# Mutations in a nanobody modeled against Trifolium small ubiquitin-related modifier

The nanobody covers a surface of Trifolium small ubiquitin-related modifier (SUMO) formed by an N-terminal helical stretch, an exposed strand edge and a neighboring helix with charged side chains. All structures here are computed, so every effect on binding is a prediction rather than a measurement.

Target sequence: MDIEDGDEIDAALYEHWRACINIDVKGQVGYEASYSFQRNRPLKKLMDEYCNQYNLDVSQVGFLFDGRLVQAEQTPHELGIEDGDEILAMLHLRRHV

Starting nanobody: QVQLQESGGGSVQPGGSLTLSCAASGYTSSLIYTGWFRQAPGKENEGVAAISRRGGSTTYADSVKGRFTISRDNAKDTVYLRMNSLKPEDTAIYYCASLEPTGDEDVAPVYWGQGTQVTVSS

Numbering runs sequentially along each chain, without an antibody numbering scheme. At the start, CDR1 and CDR2 lie against the target's N-terminal stretch, while CDR3 pairs with target S34 and S36 and reaches target R41 and K45. Each step mutates the template, the best nanobody so far, and is compared with it.

## Y33L+P109R

Variant Y33L+P109R shows a predicted gain in affinity and becomes the template. In CDR1, L33 keeps the tyrosine's contacts with target Y14 and W17 but leaves I9. In CDR3, proline touched only target Y35, whereas the longer, polar R109 also reaches A33 and hydrogen-bonds to Q53. The pose shifts, bringing binder F37 and A97 against target W17. Neither mutation can be credited separately.

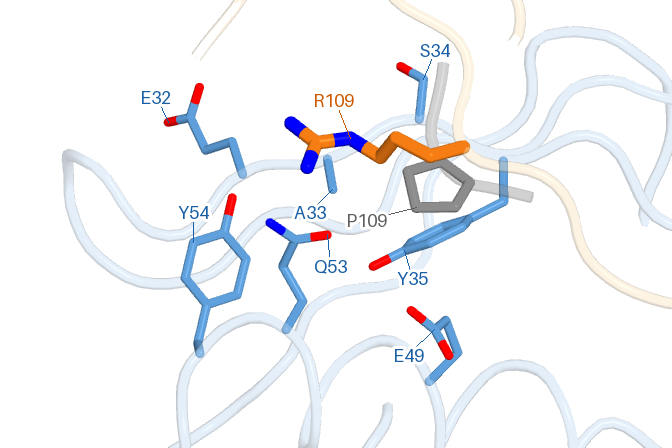
P109R beside target A33, Y35 and Q53, with the old side chain gray, the new one orange and target residues blue. Dashes in these pictures mark polar contacts in a single prediction; only those that persist from model to model count as bonds in the text.

## A50T+L99G+R109L

The A50T+L99G+R109L variant is predicted to bind far less tightly than the template and is dropped. It has no reliable pose. In the template, binder A50 touches target Y14, L99 covers target W17, and R109 bonds to target Q53. Glycine removes that cover and leucine cannot make that hydrogen bond, so either could contribute.

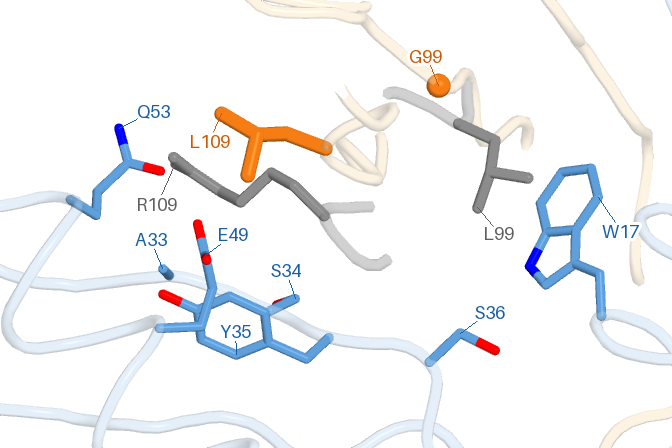
R109L and L99G near target W17, Y35 and Q53, with the variant laid onto the earlier design's pose.

## L33D+A97T

L33D+A97T makes predicted binding much weaker, and no dependable complex emerges. Binder L33 and A97 both rest on target W17 in the template, and L33 also meets Y14. Placing a carboxylate and a hydroxyl against these rings probably costs hydration that the surface cannot repay.

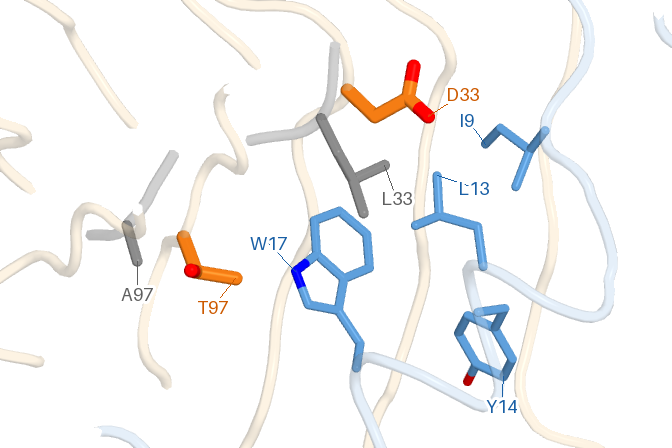
L33D and A97T near target Y14 and W17.

## V110D

V110D is expected to leave binding about as it is, so valine stays. The aspartate preserves this CDR3 position's backbone pairing with target S34 and its contact with Y35. It trades packing against target S36 for hydrogen bonds to N22 and S34, apparently an even exchange.

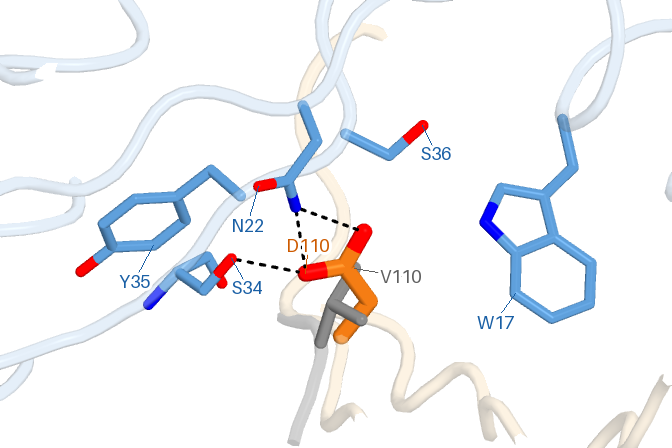
V110D beside target N22, S34, Y35 and S36.

## R54K+L99G+D106E

R54K+L99G+D106E is predicted to be strongly affinity-reducing, with no trustworthy pose. Binder R54 only grazes target D5 in the template, while D106 forms salt bridges with target R41 and K45. Both substitutions conserve charge, which makes L99G, again stripping a side chain from target W17, a plausible but unproven cause.

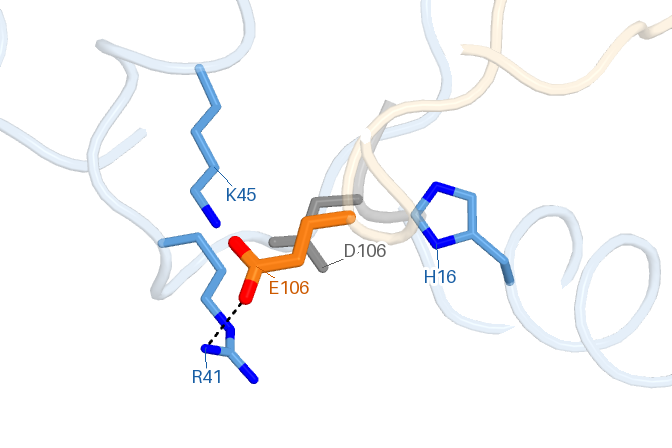
D106E near target H16, R41 and K45.

## V110Y

Variant V110Y shows a large predicted loss in affinity and cannot be placed with confidence. Valine pairs with the backbone of target S34 and sits against Y35 and S36. Since the small aspartate is tolerated here, the aromatic ring is probably too bulky for the paired strands.

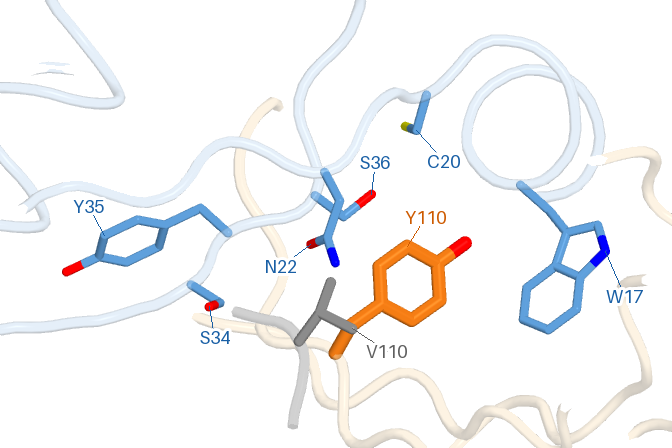
V110Y near target N22, S34, Y35 and S36.

## G35I+S57N+D106E

The G35I+S57N+D106E variant is predicted to bind less tightly than the template and is set aside. In CDR1, I35 presses against target W17, which glycine merely brushed. Binder position 57 stays peripheral, and E106 retains the salt bridges to target R41 and K45. Binder A97 loses target W17, perhaps displaced by the isoleucine, and R109 loses target A33.

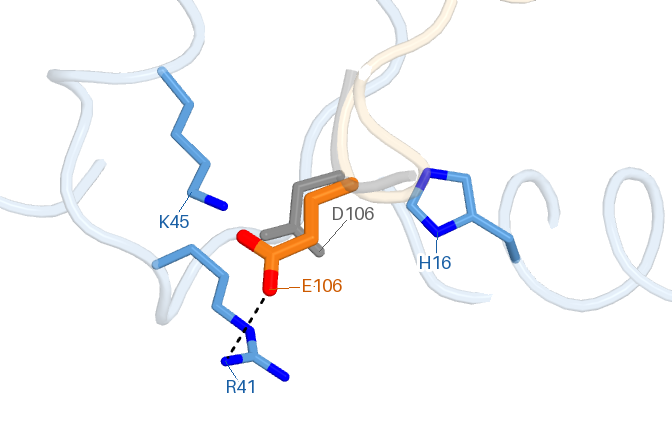
D106E beside target H16, R41 and K45.

## G103S

G103S makes predicted binding stronger and is carried forward. The CDR3 glycine had no persistent contact, whereas serine hydrogen-bonds to target E49. In CDR2, S52 and the G56 backbone also gain contact with target D7. The benefit could come from these contacts or from a less flexible loop once glycine is replaced.

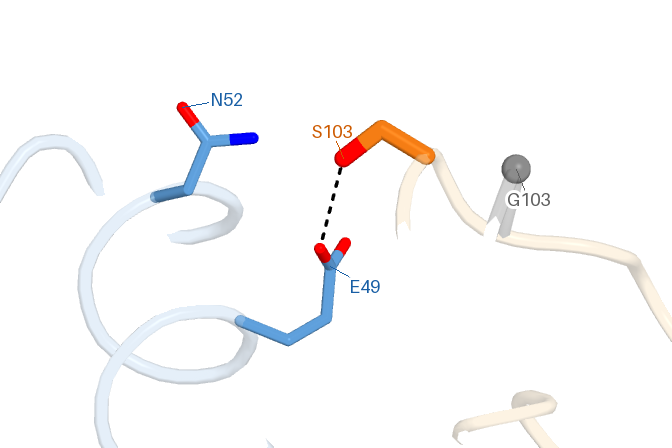
G103S beside target E49 and N52.

## D104E+A108R

D104E+A108R is expected to leave binding essentially unchanged and is not adopted. Binder E104 still lies against target K45, but loses the salt bridge and approaches the like-charged D48. Binder R108 keeps alanine's backbone pairing with target S36 and adds nothing through its side chain. New CDR1 and CDR2 contacts with target I9 and D7 may offset the losses.

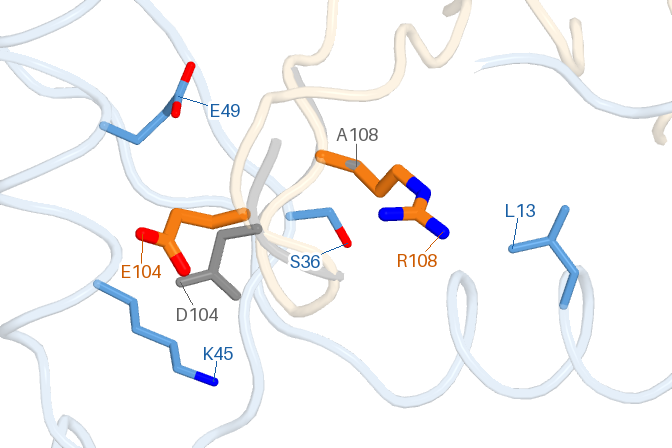
D104E and A108R near target S36, K45 and E49.

## I32A+G55T+S57T

I32A+G55T+S57T is predicted to be affinity-enhancing and becomes the template. In CDR1, A32 gives up most of isoleucine's contact with target L13. In CDR2, T55 has no lasting contact, while the formerly peripheral position 57 gains a backbone hydrogen bond to target Y14. The pose shifts: binder A50 moves from target Y14 to W17, and E105 and A108 engage target H16. This reseating may matter more than any individual side chain.

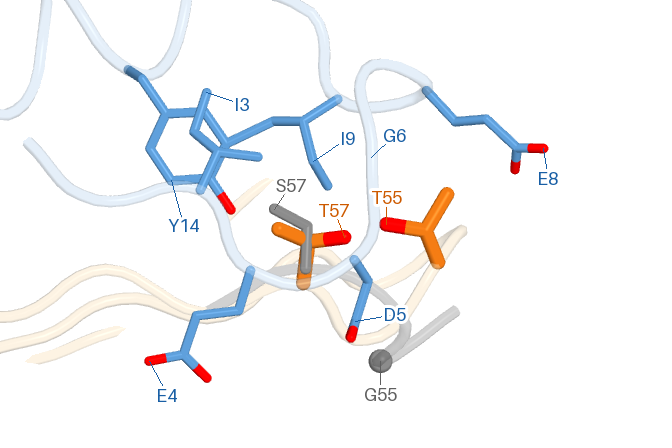
S57T and G55T near target D5, G6, I9 and Y14.

## A50G+L99I+R109G

Variant A50G+L99I+R109G shows a large predicted loss in affinity and yields no credible pose. The glycines remove the binder A50 methyl from target W17 and the R109 side chain from target A33, Y35 and Q53. Isoleucine also reshapes binder position 99, which covers target L13 and W17. The damage cannot be apportioned.

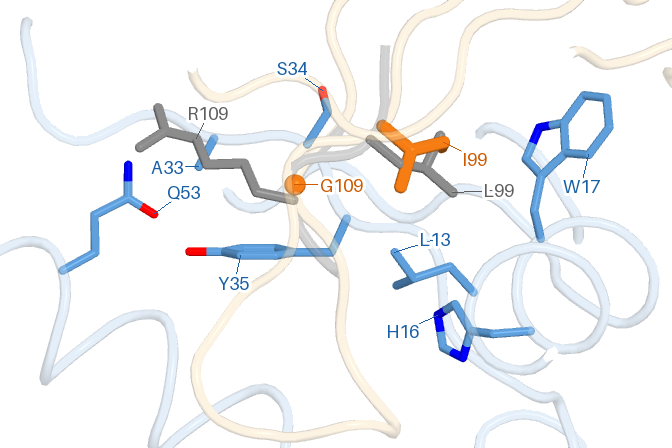
R109G and L99I near target L13, W17, Y35 and Q53.

## A97M+S103N+D104K

The A97M+S103N+D104K variant is predicted to bind less tightly than the template and is discarded. Binder N103 loses serine's hydrogen bond to target E49, and K104 swaps a salt bridge with target K45 for one with E49. Binder M97 still touches target W17, but L99 no longer does, suggesting that the larger side chain competes for the ring.

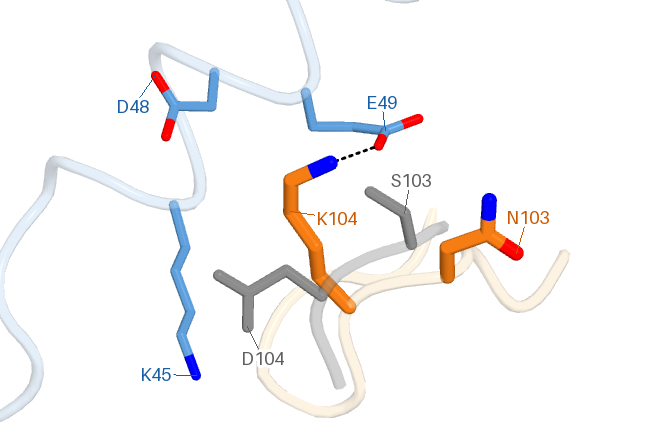
D104K and S103N near target K45, D48 and E49.

## A50I+L99Y

A50I+L99Y makes predicted binding much stronger, and both mutations are kept. In CDR2, I50 offers target W17 more nonpolar surface than alanine. In CDR3, Y99 retains leucine's contacts with target L13 and W17 and extends to H16. Binder T59 joins the packing on W17 as L33 and A97 leave it. Together the larger side chains probably fit this helix face more closely, though their shares are unresolved.

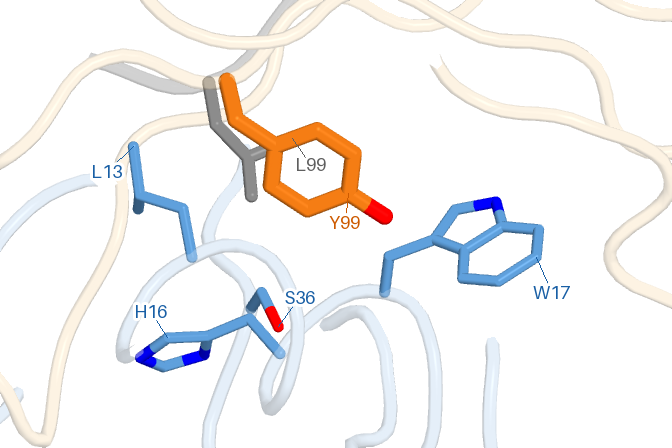
L99Y beside target L13, H16 and W17.

## T59G+Y99I+D104T

T59G+Y99I+D104T is expected to weaken binding greatly. In CDR2, G59 abandons target Y14 and W17. Binder I99 keeps target L13 and W17 but misses H16, and T104 hydrogen-bonds to target E49 but loses the salt bridge with K45. Binder P101 also leaves target I9 and L13, so the modeled grip appears to loosen at several places.

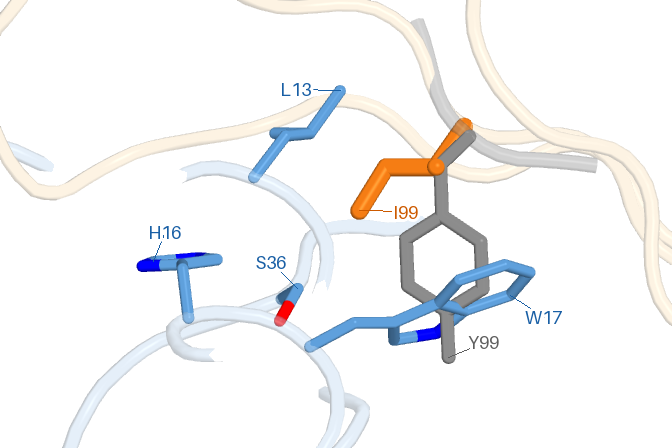
Y99I beside target L13, H16 and W17.

## S103Y

S103Y is predicted to be roughly affinity-neutral, and serine is retained. The tyrosine only skims target E49 and N52 and forfeits the hydrogen bond to E49. That bond therefore seems dispensable in this template, and the earlier gain may owe more to replacing glycine.

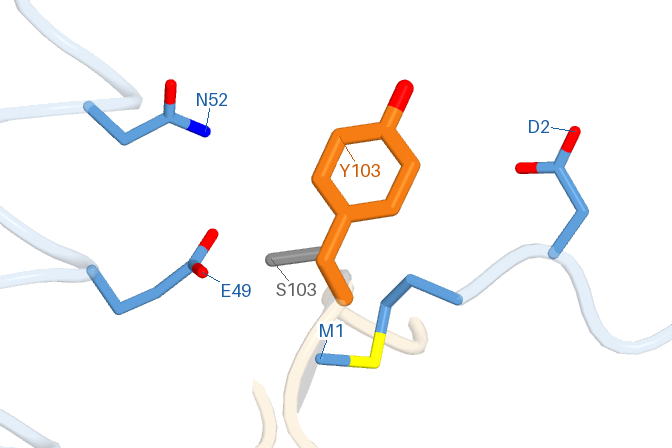
S103Y near target E49 and N52.

## A32K+A108S

Variant A32K+A108S shows a large predicted loss in affinity. Binder K32, like alanine, makes only glancing contact with target L13. Binder S108 preserves the backbone pairing with target S36 but loses packing on H16. Elsewhere, binder L33 leaves target D10 and R54 leaves target G6, hinting that CDR1 and CDR2 sit less well. Which mutation is responsible is unclear.

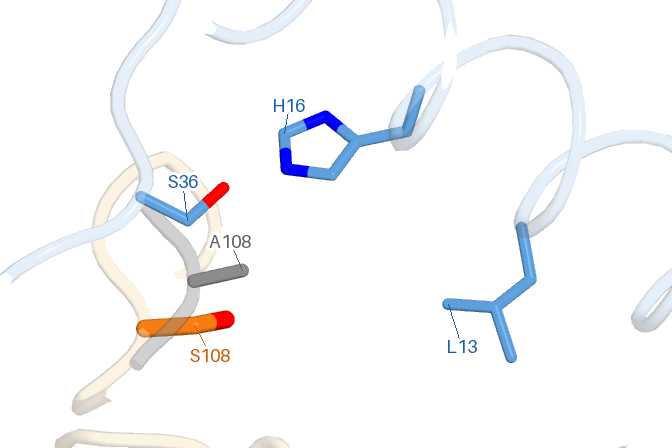
A108S beside target L13, H16 and S36.

## I50F

On its own, I50F is predicted to bind far less tightly than the template. Phenylalanine still meets target W17, but binder L33 loses target D10 and Y14, and R54 loses its hydrogen bond to the target G6 backbone. The ring probably exceeds the space that isoleucine fills and displaces the neighboring contacts.

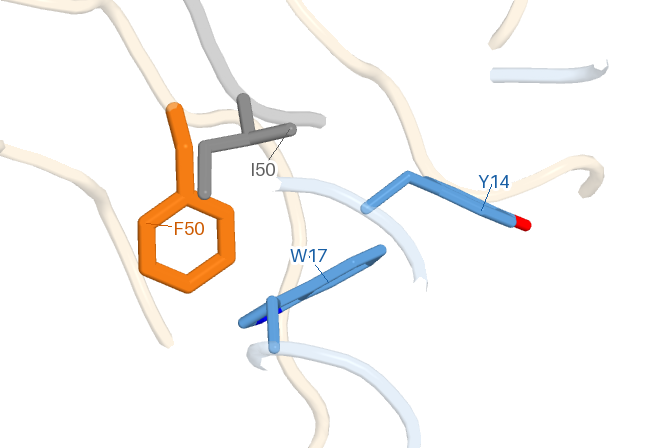
I50F beside target Y14 and W17.

## L33I

L33I makes predicted binding much weaker. The binder's leucine spans target D10, L13 and Y14, whereas isoleucine reaches only L13. Binder R54 also loses target G6 and its salt bridge with D10. Because the two side chains are isomers, shape is the likely cause: branching next to the backbone appears to suit this site poorly.

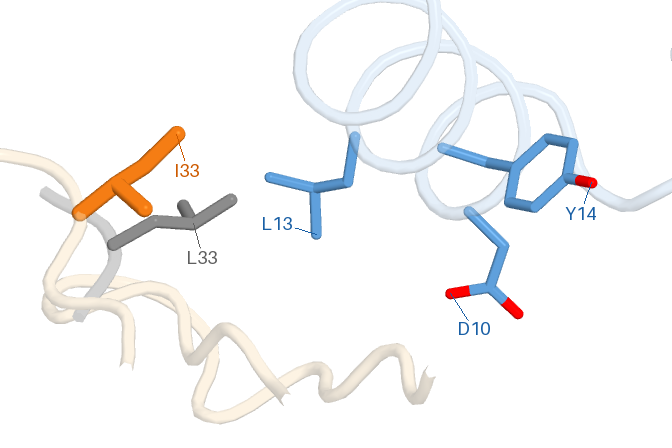
L33I beside target D10, L13 and Y14.

## P101A+T102I

P101A+T102I is expected to weaken binding sharply and is dropped. In CDR3, P101 rests on target I9 and L13 and T102 on target E49, and neither replacement holds a stable contact. Binder Y99 also loses target L13, and R54 its salt bridge with target D7. Proline's rigidity may organize the loop, although the two mutations are not separated.

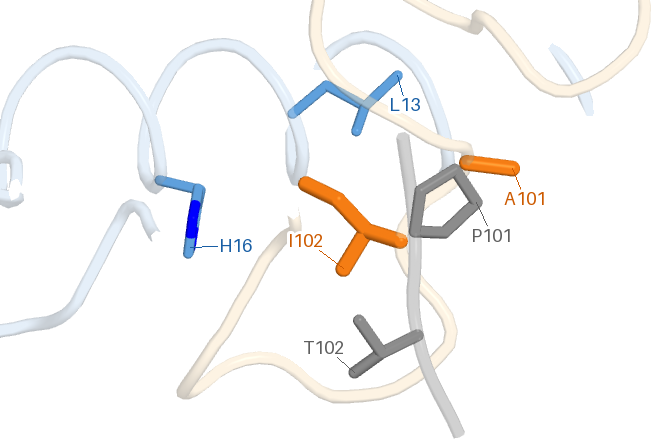
T102I and P101A near target L13 and H16, with the old binder laid onto the new pose.

## The final design and what the target favors

The best design is the template established by A50I+L99Y. It carries I32A+Y33L+A50I+G55T+S57T+L99Y+G103S+P109R, has a confidently modeled interface and is predicted to bind far better than the starting nanobody.

Final nanobody: QVQLQESGGGSVQPGGSLTLSCAASGYTSSLALTGWFRQAPGKENEGVAIISRRTGTTTYADSVKGRFTISRDNAKDTVYLRMNSLKPEDTAIYYCASYEPTSDEDVARVYWGQGTQVTVSS

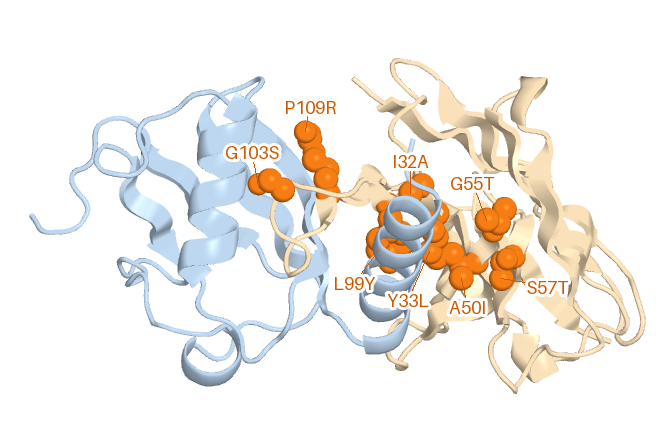
The whole final complex, with the target pale blue, the binder pale orange and side chains that differ from the start as orange spheres.

The predictions favor closely fitted nonpolar and aromatic side chains over target L13, Y14, H16 and W17. The binder supplies these through leucine at 33, isoleucine at 50, tyrosine at 99 and proline at 101, supported by its F37 and T59. Shape matters as well as hydrophobicity, since isoleucine at 33 and phenylalanine at 50 are each strongly disfavored.

Along the target strand, the models favor backbone pairing from binder positions 108 and 110 to target S36 and S34, with a compact side chain at 110, where valine and aspartate fit but tyrosine does not. Binder V107 sits against target Y35, F37 and L46, and the long, polar R109 reaches target Q53.

Complementary charges line the edge of the modeled interface: binder R54 faces target D7 and D10, binder D104 faces target K45, and binder D106 faces target R41 and K45. Binder position 103 accepts serine or tyrosine and is predicted to fare better with serine than glycine. On evidence from combined mutations, the predictions discourage aspartate at binder position 33, glycine at 50, 59, 99 or 109, and extra bulk at 35 or 97 beside target W17.